# Editing a nanobody against a DUF3224 domain-containing protein from Alteromonas

The target was a DUF3224 domain-containing protein from Alteromonas: MKKIVGEFDVELNPVEPTFMADDDNTVNRMTISKTYKGELSASGKGEMLSVVTPVQGSAGYVAMEIIKGSVEGKTGAFVVQHSGIMGPSGEALNIPIIPNSGSGELSGIVGSMQIKVNNGKHYYELEYGLQEPD

The starting binder was a nanobody (VHH) of 115 residues: QVQLQESGGGLVQAGGSLRLSCAASGSIVKSAINTWYRQAPGKQREWVATMMTGGRTFYASSVEGRFTLSRDNAKNTVYLQMNSLKPEDTAVYYCNLVKDLTNYWGQGTQVTVSS

Here is the predicted structure of the unmutated complex.
Amino acid sequence: MKKIVGEFDVELNPVEPTFMADDDNTVNRMTISKTYKGELSASGKGEMLSVVTPVQGSAGYVAMEIIKGSVEGKTGAFVVQHSGIMGPSGEALNIPIIPNSGSGELSGIVGSMQIKVNNGKHYYELEYGLQEPD
Amino acid sequence: QVQLQESGGGLVQAGGSLRLSCAASGSIVKSAINTWYRQAPGKQREWVATMMTGGRTFYASSVEGRFTLSRDNAKNTVYLQMNSLKPEDTAVYYCNLVKDLTNYWGQGTQVTVSS
């Protein structure tokens, strides 16, 4: 497994959700558009569905994101799934690559992503390998 | 502690206009996501419009072309201009600001559109 890091830009565009809570929870639905820079040079497109609870800082989301471009010069696409829970005790964020979602030179890609925000900038860490499925 | 105060609601005839204001007590509006929701009696709360931190605006299909979001960063205020009002727009309108996963809510302002 290799680890690459870089920056990305993200644009989140709200869309009308198909359901709402009857209580103080707030449902949000957004499209995702990302530009990854550096050793991952790619676009990301997807959607997220989130709930913000009445407790400050307590929220959760899920998303699907297709990433298309190059990883250390290898061209193709792959898909990541996001699940995130944020609360008073911190964050639990998991962004695995969906097995067998790789295409082109990224066929067999496996791994996961981490995201960090520092001084208003977004950073990624992609830990990945290229494996043959059994 | 940020507080939101909504104003500008009231009674208006169909086809008329109202401008809702949502004033924040702190310097938050420039860096927050603003969403307006509404809730009519006996109905679920519905999303009306959102302004992202960069100023881009998005609207529910039921209000697009009739409602316009704006903000005045110097006054720490966001606005919802509502034109061509219909009886179906009758609801309590709620201002929401989100910054750093923190929700700030107004108490709501009543809009009543008579036919």

The site lay across strands and loops of the target. The binder's CDR2 met the target stretch from E11 to P14, its framework residues Y37, R45 and W47 met the region from V15 to T26, and its CDR3 reached target Q56, G57 and M86. Numbering runs sequentially along each chain and follows no antibody scheme.

All structures and outcomes here were computed predictions, not laboratory measurements. In each round, a script edited the best design so far, called the parent sequence, and the variant was compared with it.

Round 1. The edits were M52->Y + T102->H. In the binder, M52 of CDR2 rested against target L12 and P14, and T102 of CDR3 against target Q56. The variant was predicted to be a far worse binder of the target than the parent sequence, and was discarded. It could not be placed reliably on the target, so no new contacts could be read. A rigid aromatic ring may have been too bulky at either position, but the effects of the two edits could not be separated.

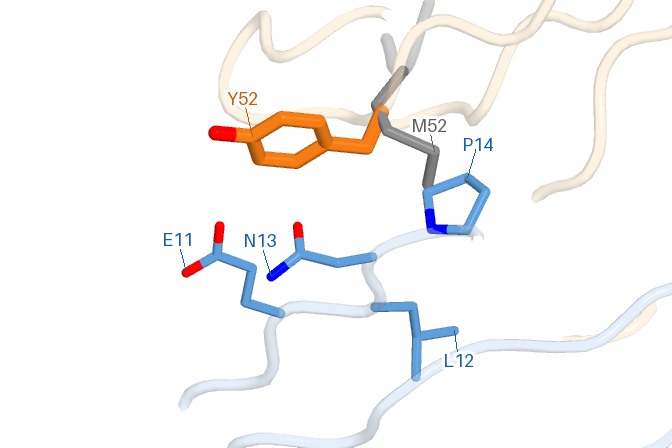
The binder edit M52->Y is shown with the old side chain in gray, the new one in orange, and target E11, L12, N13 and P14 in blue. These views use one predicted model apiece and draw its polar contacts as dashes; some don't hold up in repeat predictions, and the text doesn't count them.

Round 2. The single edit M52->V shortened the methionine that lay against target L12 and P14. Modeling suggested that, upon this edit, the binder lost affinity for the target, so M52 stayed. Valine still touched P14 but no longer reached L12. Both side chains are nonpolar, which suggested that methionine's length and flexibility mattered here as well as its hydrophobicity.

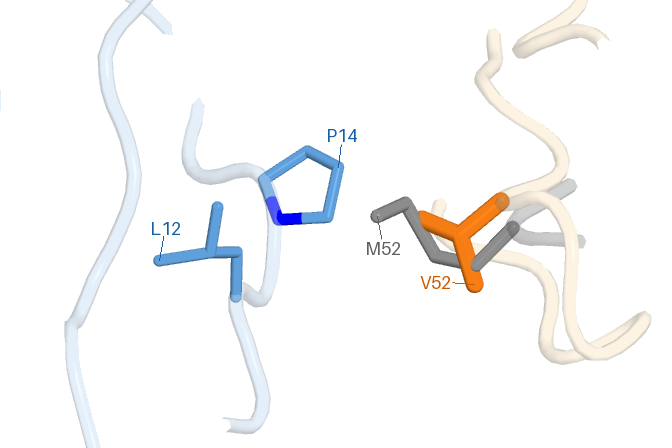
The binder edit M52->V is shown beside target L12 and P14.

Round 3. The edits L101->I + N103->T both fell in CDR3. Binder L101 made a backbone-to-backbone hydrogen bond with target G57 and leaned on G57 and M86, while binder N103 only grazed target V52, T53 and Q56. Relative to the parent sequence, the pair made a roughly equivalent binder in the prediction, and was not adopted. I101 kept its bond and contact with G57 but exchanged M86 for target A59. T103 hydrogen-bonded to target T26 and sat against T26 and V52. Gains and losses may have balanced, and a backbone bond can often survive a modest change of side chain.

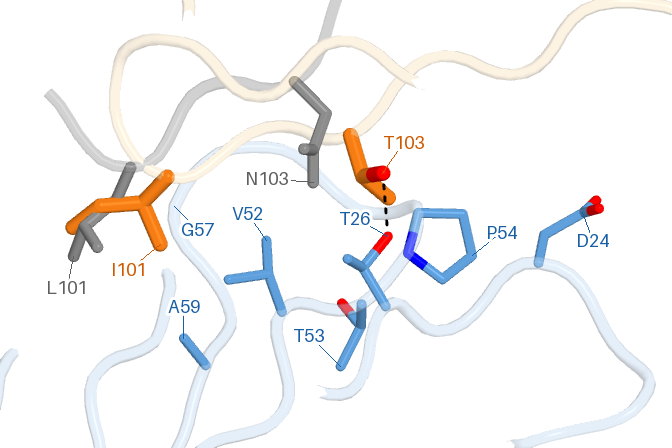
The binder edits L101->I + N103->T are shown with target residues including T26, V52, G57 and A59.

Round 4. The edit N103->F put an aromatic ring where asparagine had brushed target V52, T53 and Q56. With phenylalanine swapped in, the nanobody ended up a much weaker predicted binder, and the parent sequence stood. No dependable arrangement of the complex emerged. The light contacts of asparagine did not necessarily mean that there was spare room, and the ring may have crowded the target.

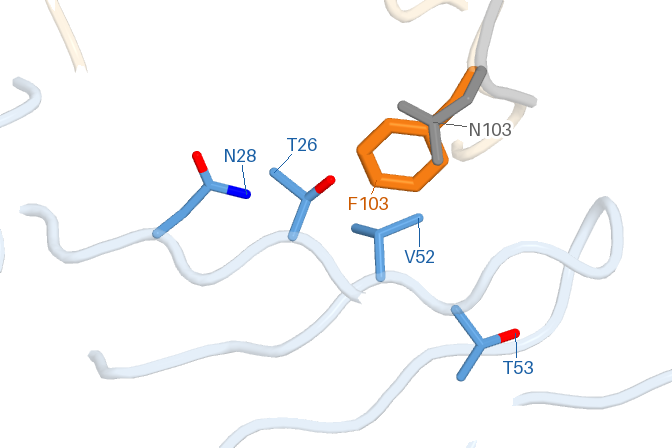
The binder edit N103->F is overlaid on the parent sequence's pose, near target T26, N28, V52 and T53.

Round 5. The edit N103->L replaced the same asparagine, at the fringe of target V52, T53 and Q56, with a nonpolar residue closer to it in size. Once it was made, the modeled interaction with the target was severely undermined, and N103 was retained. The binder's placement was again uncertain. Since threonine had been tolerated alongside L101->I, whereas leucine and phenylalanine each fared badly, the position probably needed a small, polar side chain.

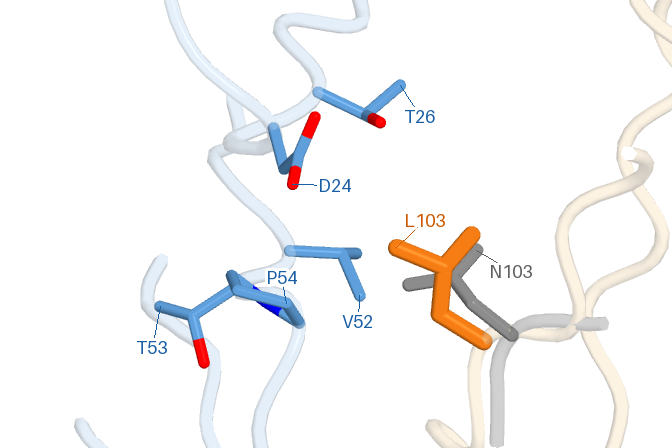
The binder edit N103->L is shown among target D24, T26, V52, T53 and P54.

Round 6. The edit V98->I added one carbon to a CDR3 residue that had no consistent contact with the target. The variant was predicted to bind the target better than the parent sequence, and took its place. I98 now touched target T26, and elsewhere binder M52 gained a contact with target M30. The longer side chain probably closed a gap that valine could not span, perhaps letting CDR2 settle more snugly as well.

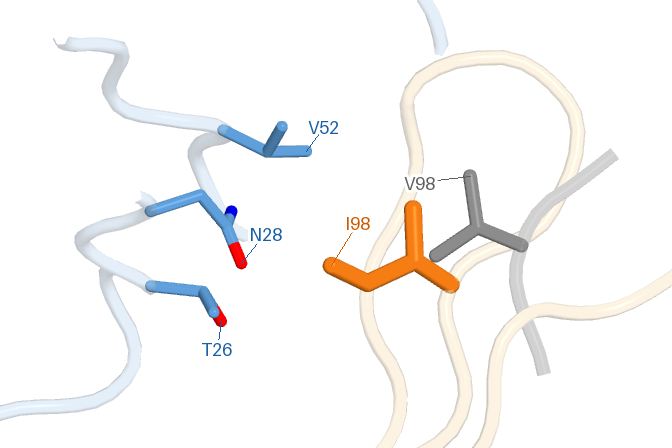
The binder edit V98->I is shown with target T26, N28 and V52.

Round 7. The edit T102->S removed a methyl group from the binder residue that lay against target Q56. Modeling suggested that the binder retained about the same affinity, and the parent sequence kept T102. Serine stayed against Q56 and formed a hydrogen bond with it, while binder I98 picked up target V52. The methyl group therefore seemed dispensable. The new hydrogen bond may have added little because polar groups must give up bonds to water in order to pair.

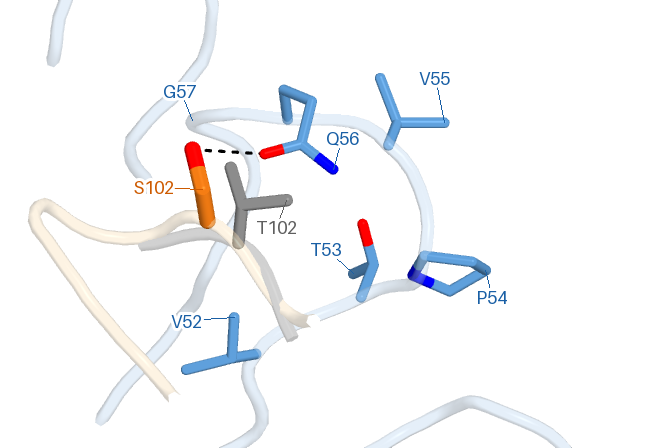
The binder edit T102->S is shown beside the target stretch from V52 to G57.

Round 8. The edit I98->L moved the branch point of the side chain that touched target T26. Relative to the parent sequence, it made the nanobody a better predicted binder, and it was carried forward. L98 rested on target V52, and binder framework residue W105 now lay against T26. Hydrogen bonds from binder N103 to the backbone of target V52, and from W105 to the backbone of target D24, were lost. Leucine and isoleucine are the same size, so a better match of nonpolar shapes probably outweighed those losses.

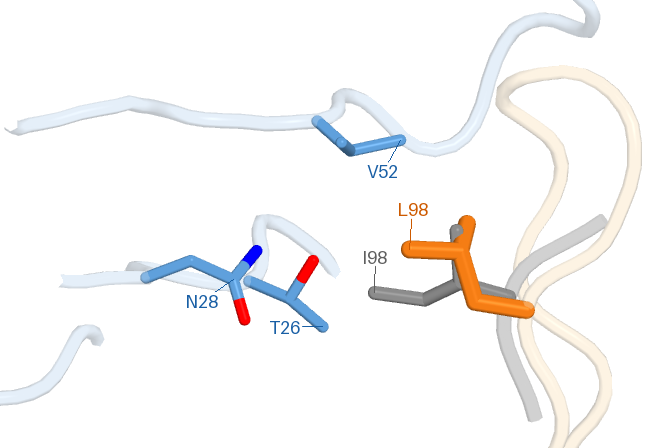
The binder edit I98->L is shown with target T26, N28 and V52.

Round 9. The edits R56->T + F58->I both fell in CDR2. Binder R56 lay along target E11, formed a salt bridge with it, and hydrogen-bonded to target N13 and the backbone of L12. Binder F58 covered target N13 and P14. With the pair swapped in, the nanobody ended up a weaker binder in the model, and neither edit was kept. T56 only skimmed N13 and P14, while I58 touched P14 and V15. Elsewhere, binder Q44 gained a hydrogen bond to target D22. Loss of the salt bridge was a plausible cause, although removing the aromatic ring may also have contributed.

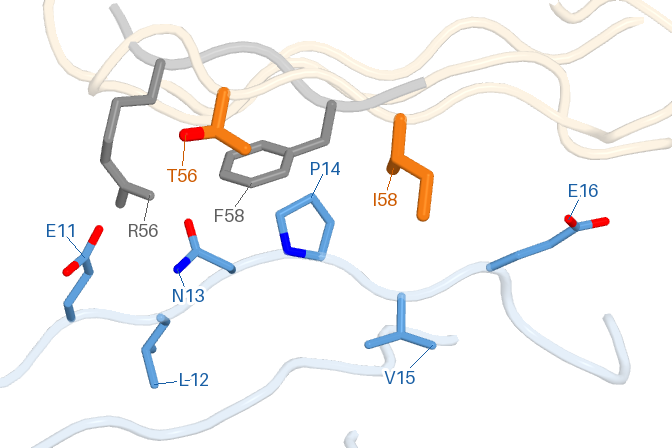
The binder edits R56->T + F58->I are shown along the target stretch from E11 to E16.

Round 10. The edits D100->W + L101->F placed adjacent aromatic residues in CDR3. Binder D100 had made only glancing contact with target G57, while L101 held its backbone bond to G57 and nestled against target G57, A59 and M86. Once these edits were made, the predicted interaction was greatly weakened, and the parent sequence was unchanged. The model gave no trustworthy picture of the complex. The rings may have been too large for a place where the backbones approached closely, but neither was tested alone.

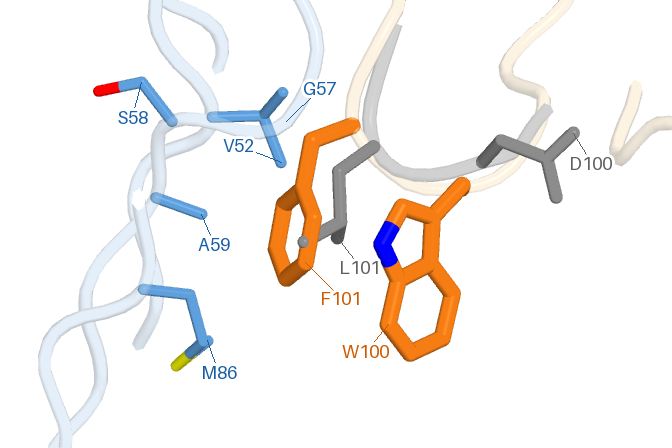
The binder edits D100->W + L101->F are overlaid on the parent sequence's pose, near target V52, G57, S58, A59 and M86.

Round 11. The edits were G54->N + R56->K. Binder G54 had no lasting contact with the target, whereas R56 had its salt bridge to target E11 and hydrogen bonds to L12 and N13. Toward the target, the variant was a better predicted binder than the parent sequence, and both edits were carried forward. N54 made no lasting contact either, and K56 kept only the salt bridge, so the contacts did not explain the gain, and neither edit could be credited alone. Together with round 9, the result suggested that the positive charge at position 56 mattered more than arginine's additional hydrogen bonds.

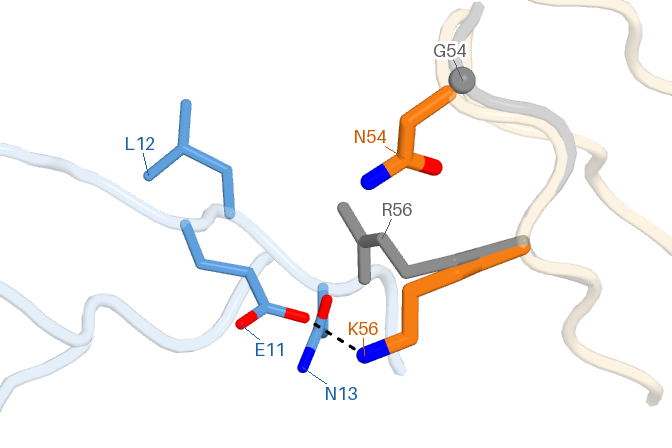
The binder edits G54->N + R56->K are shown with target E11, L12 and N13.

Round 12. The edits L98->Y + L101->K replaced the binder leucines that touched, respectively, target V52 and the target patch of G57, A59 and M86. Modeling suggested that the binder lost much of its affinity, so both leucines stayed. No binding position could be assigned with confidence. Tyrosine may have overfilled the space beside V52, or lysine may have brought an unpaired charge onto a largely nonpolar surface, or both.

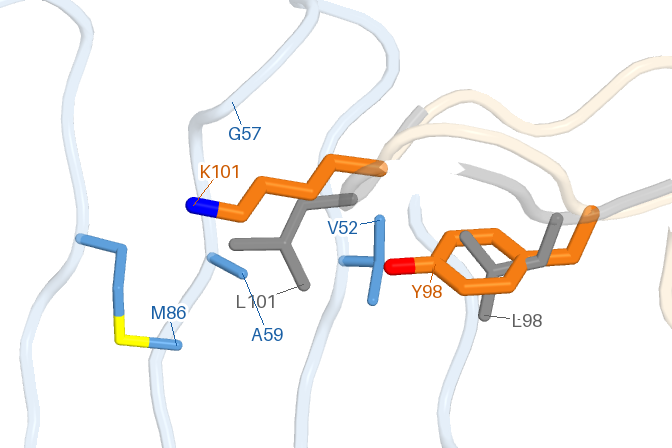
The binder edits L98->Y + L101->K are shown with target V52, G57, A59 and M86.

Round 13. The edit T50->Y enlarged a CDR2 residue that sat against target P14. Relative to the parent sequence, it made the nanobody a far poorer binder in the prediction, and it was dropped. Tyrosine still touched P14, so the contacts alone did not account for the loss. Binder M52 and F58 also gathered around that proline, and a large ring may have fitted poorly among them.

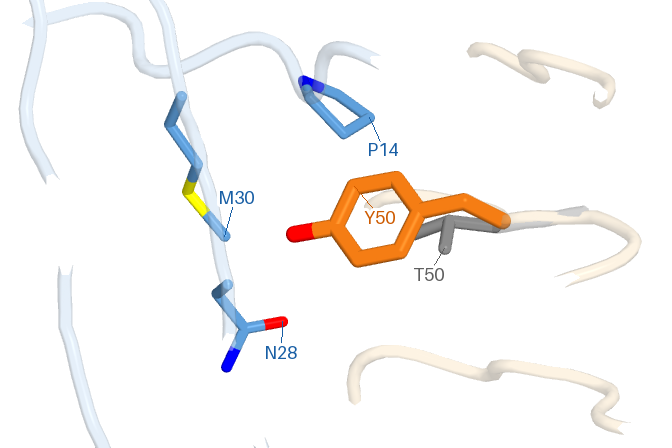
The binder edit T50->Y is shown with target P14, N28 and M30.

Round 14. The edits were D100->T + L101->M. Binder D100 lay at the edge of target G57, and L101 contacted target G57, A59 and M86. With these swapped in, the nanobody ended up a weaker predicted binder than the parent sequence, which was retained. T100 remained peripheral. M101 preserved the backbone bond and the contacts with G57 and M86 but lost A59, and binder M52 lost target M30. Branched leucine may have filled this patch better than unbranched methionine, though removal of the charge at position 100 could also have mattered.

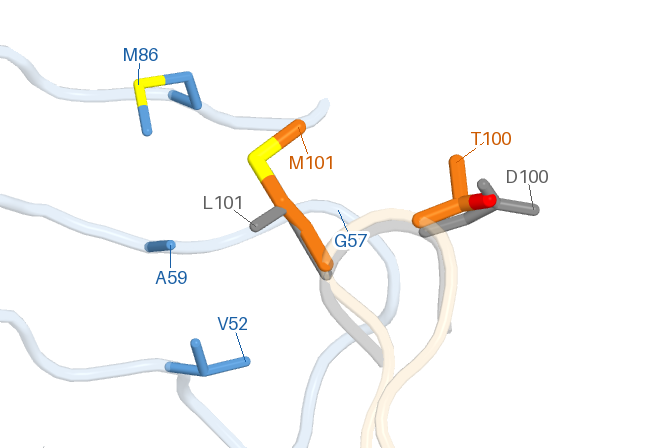
The binder edits D100->T + L101->M are shown with target V52, G57, A59 and M86.

Round 15. The edit T50->D introduced a negative charge where threonine had met target P14. Once it was made, the computed interaction was badly undermined, and T50 was kept. The binder found no well-defined position on the target. Burying a carboxylate against a proline ring was probably costly. With round 13, this pointed to a need for a small, uncharged residue.

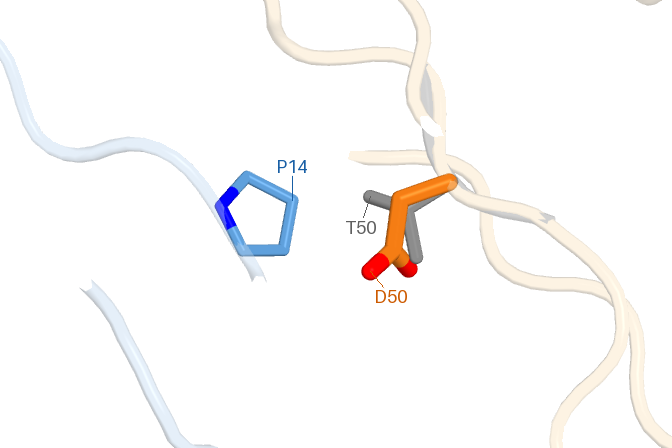
The binder edit T50->D is overlaid on the parent sequence's pose, beside target P14.

The best design overall came from round 11. It differed from the start by G54->N + R56->K + V98->L and was predicted to bind far better, with a confidently modeled interface.

Its sequence was: QVQLQESGGGLVQAGGSLRLSCAASGSIVKSAINTWYRQAPGKQREWVATMMTNGKTFYASSVEGRFTLSRDNAKNTVYLQMNSLKPEDTAVYYCNLLKDLTNYWGQGTQVTVSS

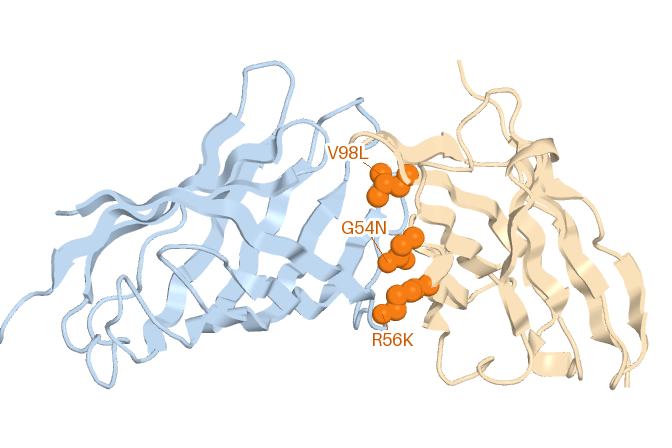
The whole final complex is shown with the target in pale blue, the binder in pale orange, and the side chains that differ from the start as orange spheres.

In CDR2, the predictions favored a close-fitting cluster around target P14. It comprised a small, neutral threonine at binder position 50, a long, flexible methionine at 52 that also reached target L12 and M30, and F58, which was never varied alone. They also appeared to favor a positive charge at 56 opposite target E11, with lysine doing best in the company of N54. The unedited framework supported these contacts, with binder Y37 on target M20, R45 bonded to the backbone of target D23, W47 on target E16 and P17, and W105 on target T26.

In CDR3, the predictions favored branched aliphatic side chains: leucine at binder position 98 against target V52, and leucine, or perhaps isoleucine, at 101 against target G57 and A59, with the backbone bond to G57 intact. Small polar residues suited position 102 beside target Q56 and position 103 beside target T26. The predictions argued against tyrosine or aspartate at 50, a short valine at 52, and large nonpolar residues at 103. Less certainly, because those edits came in pairs, they also argued against aromatic rings at 52, 98 and 100 to 102, and against lysine or methionine at 101.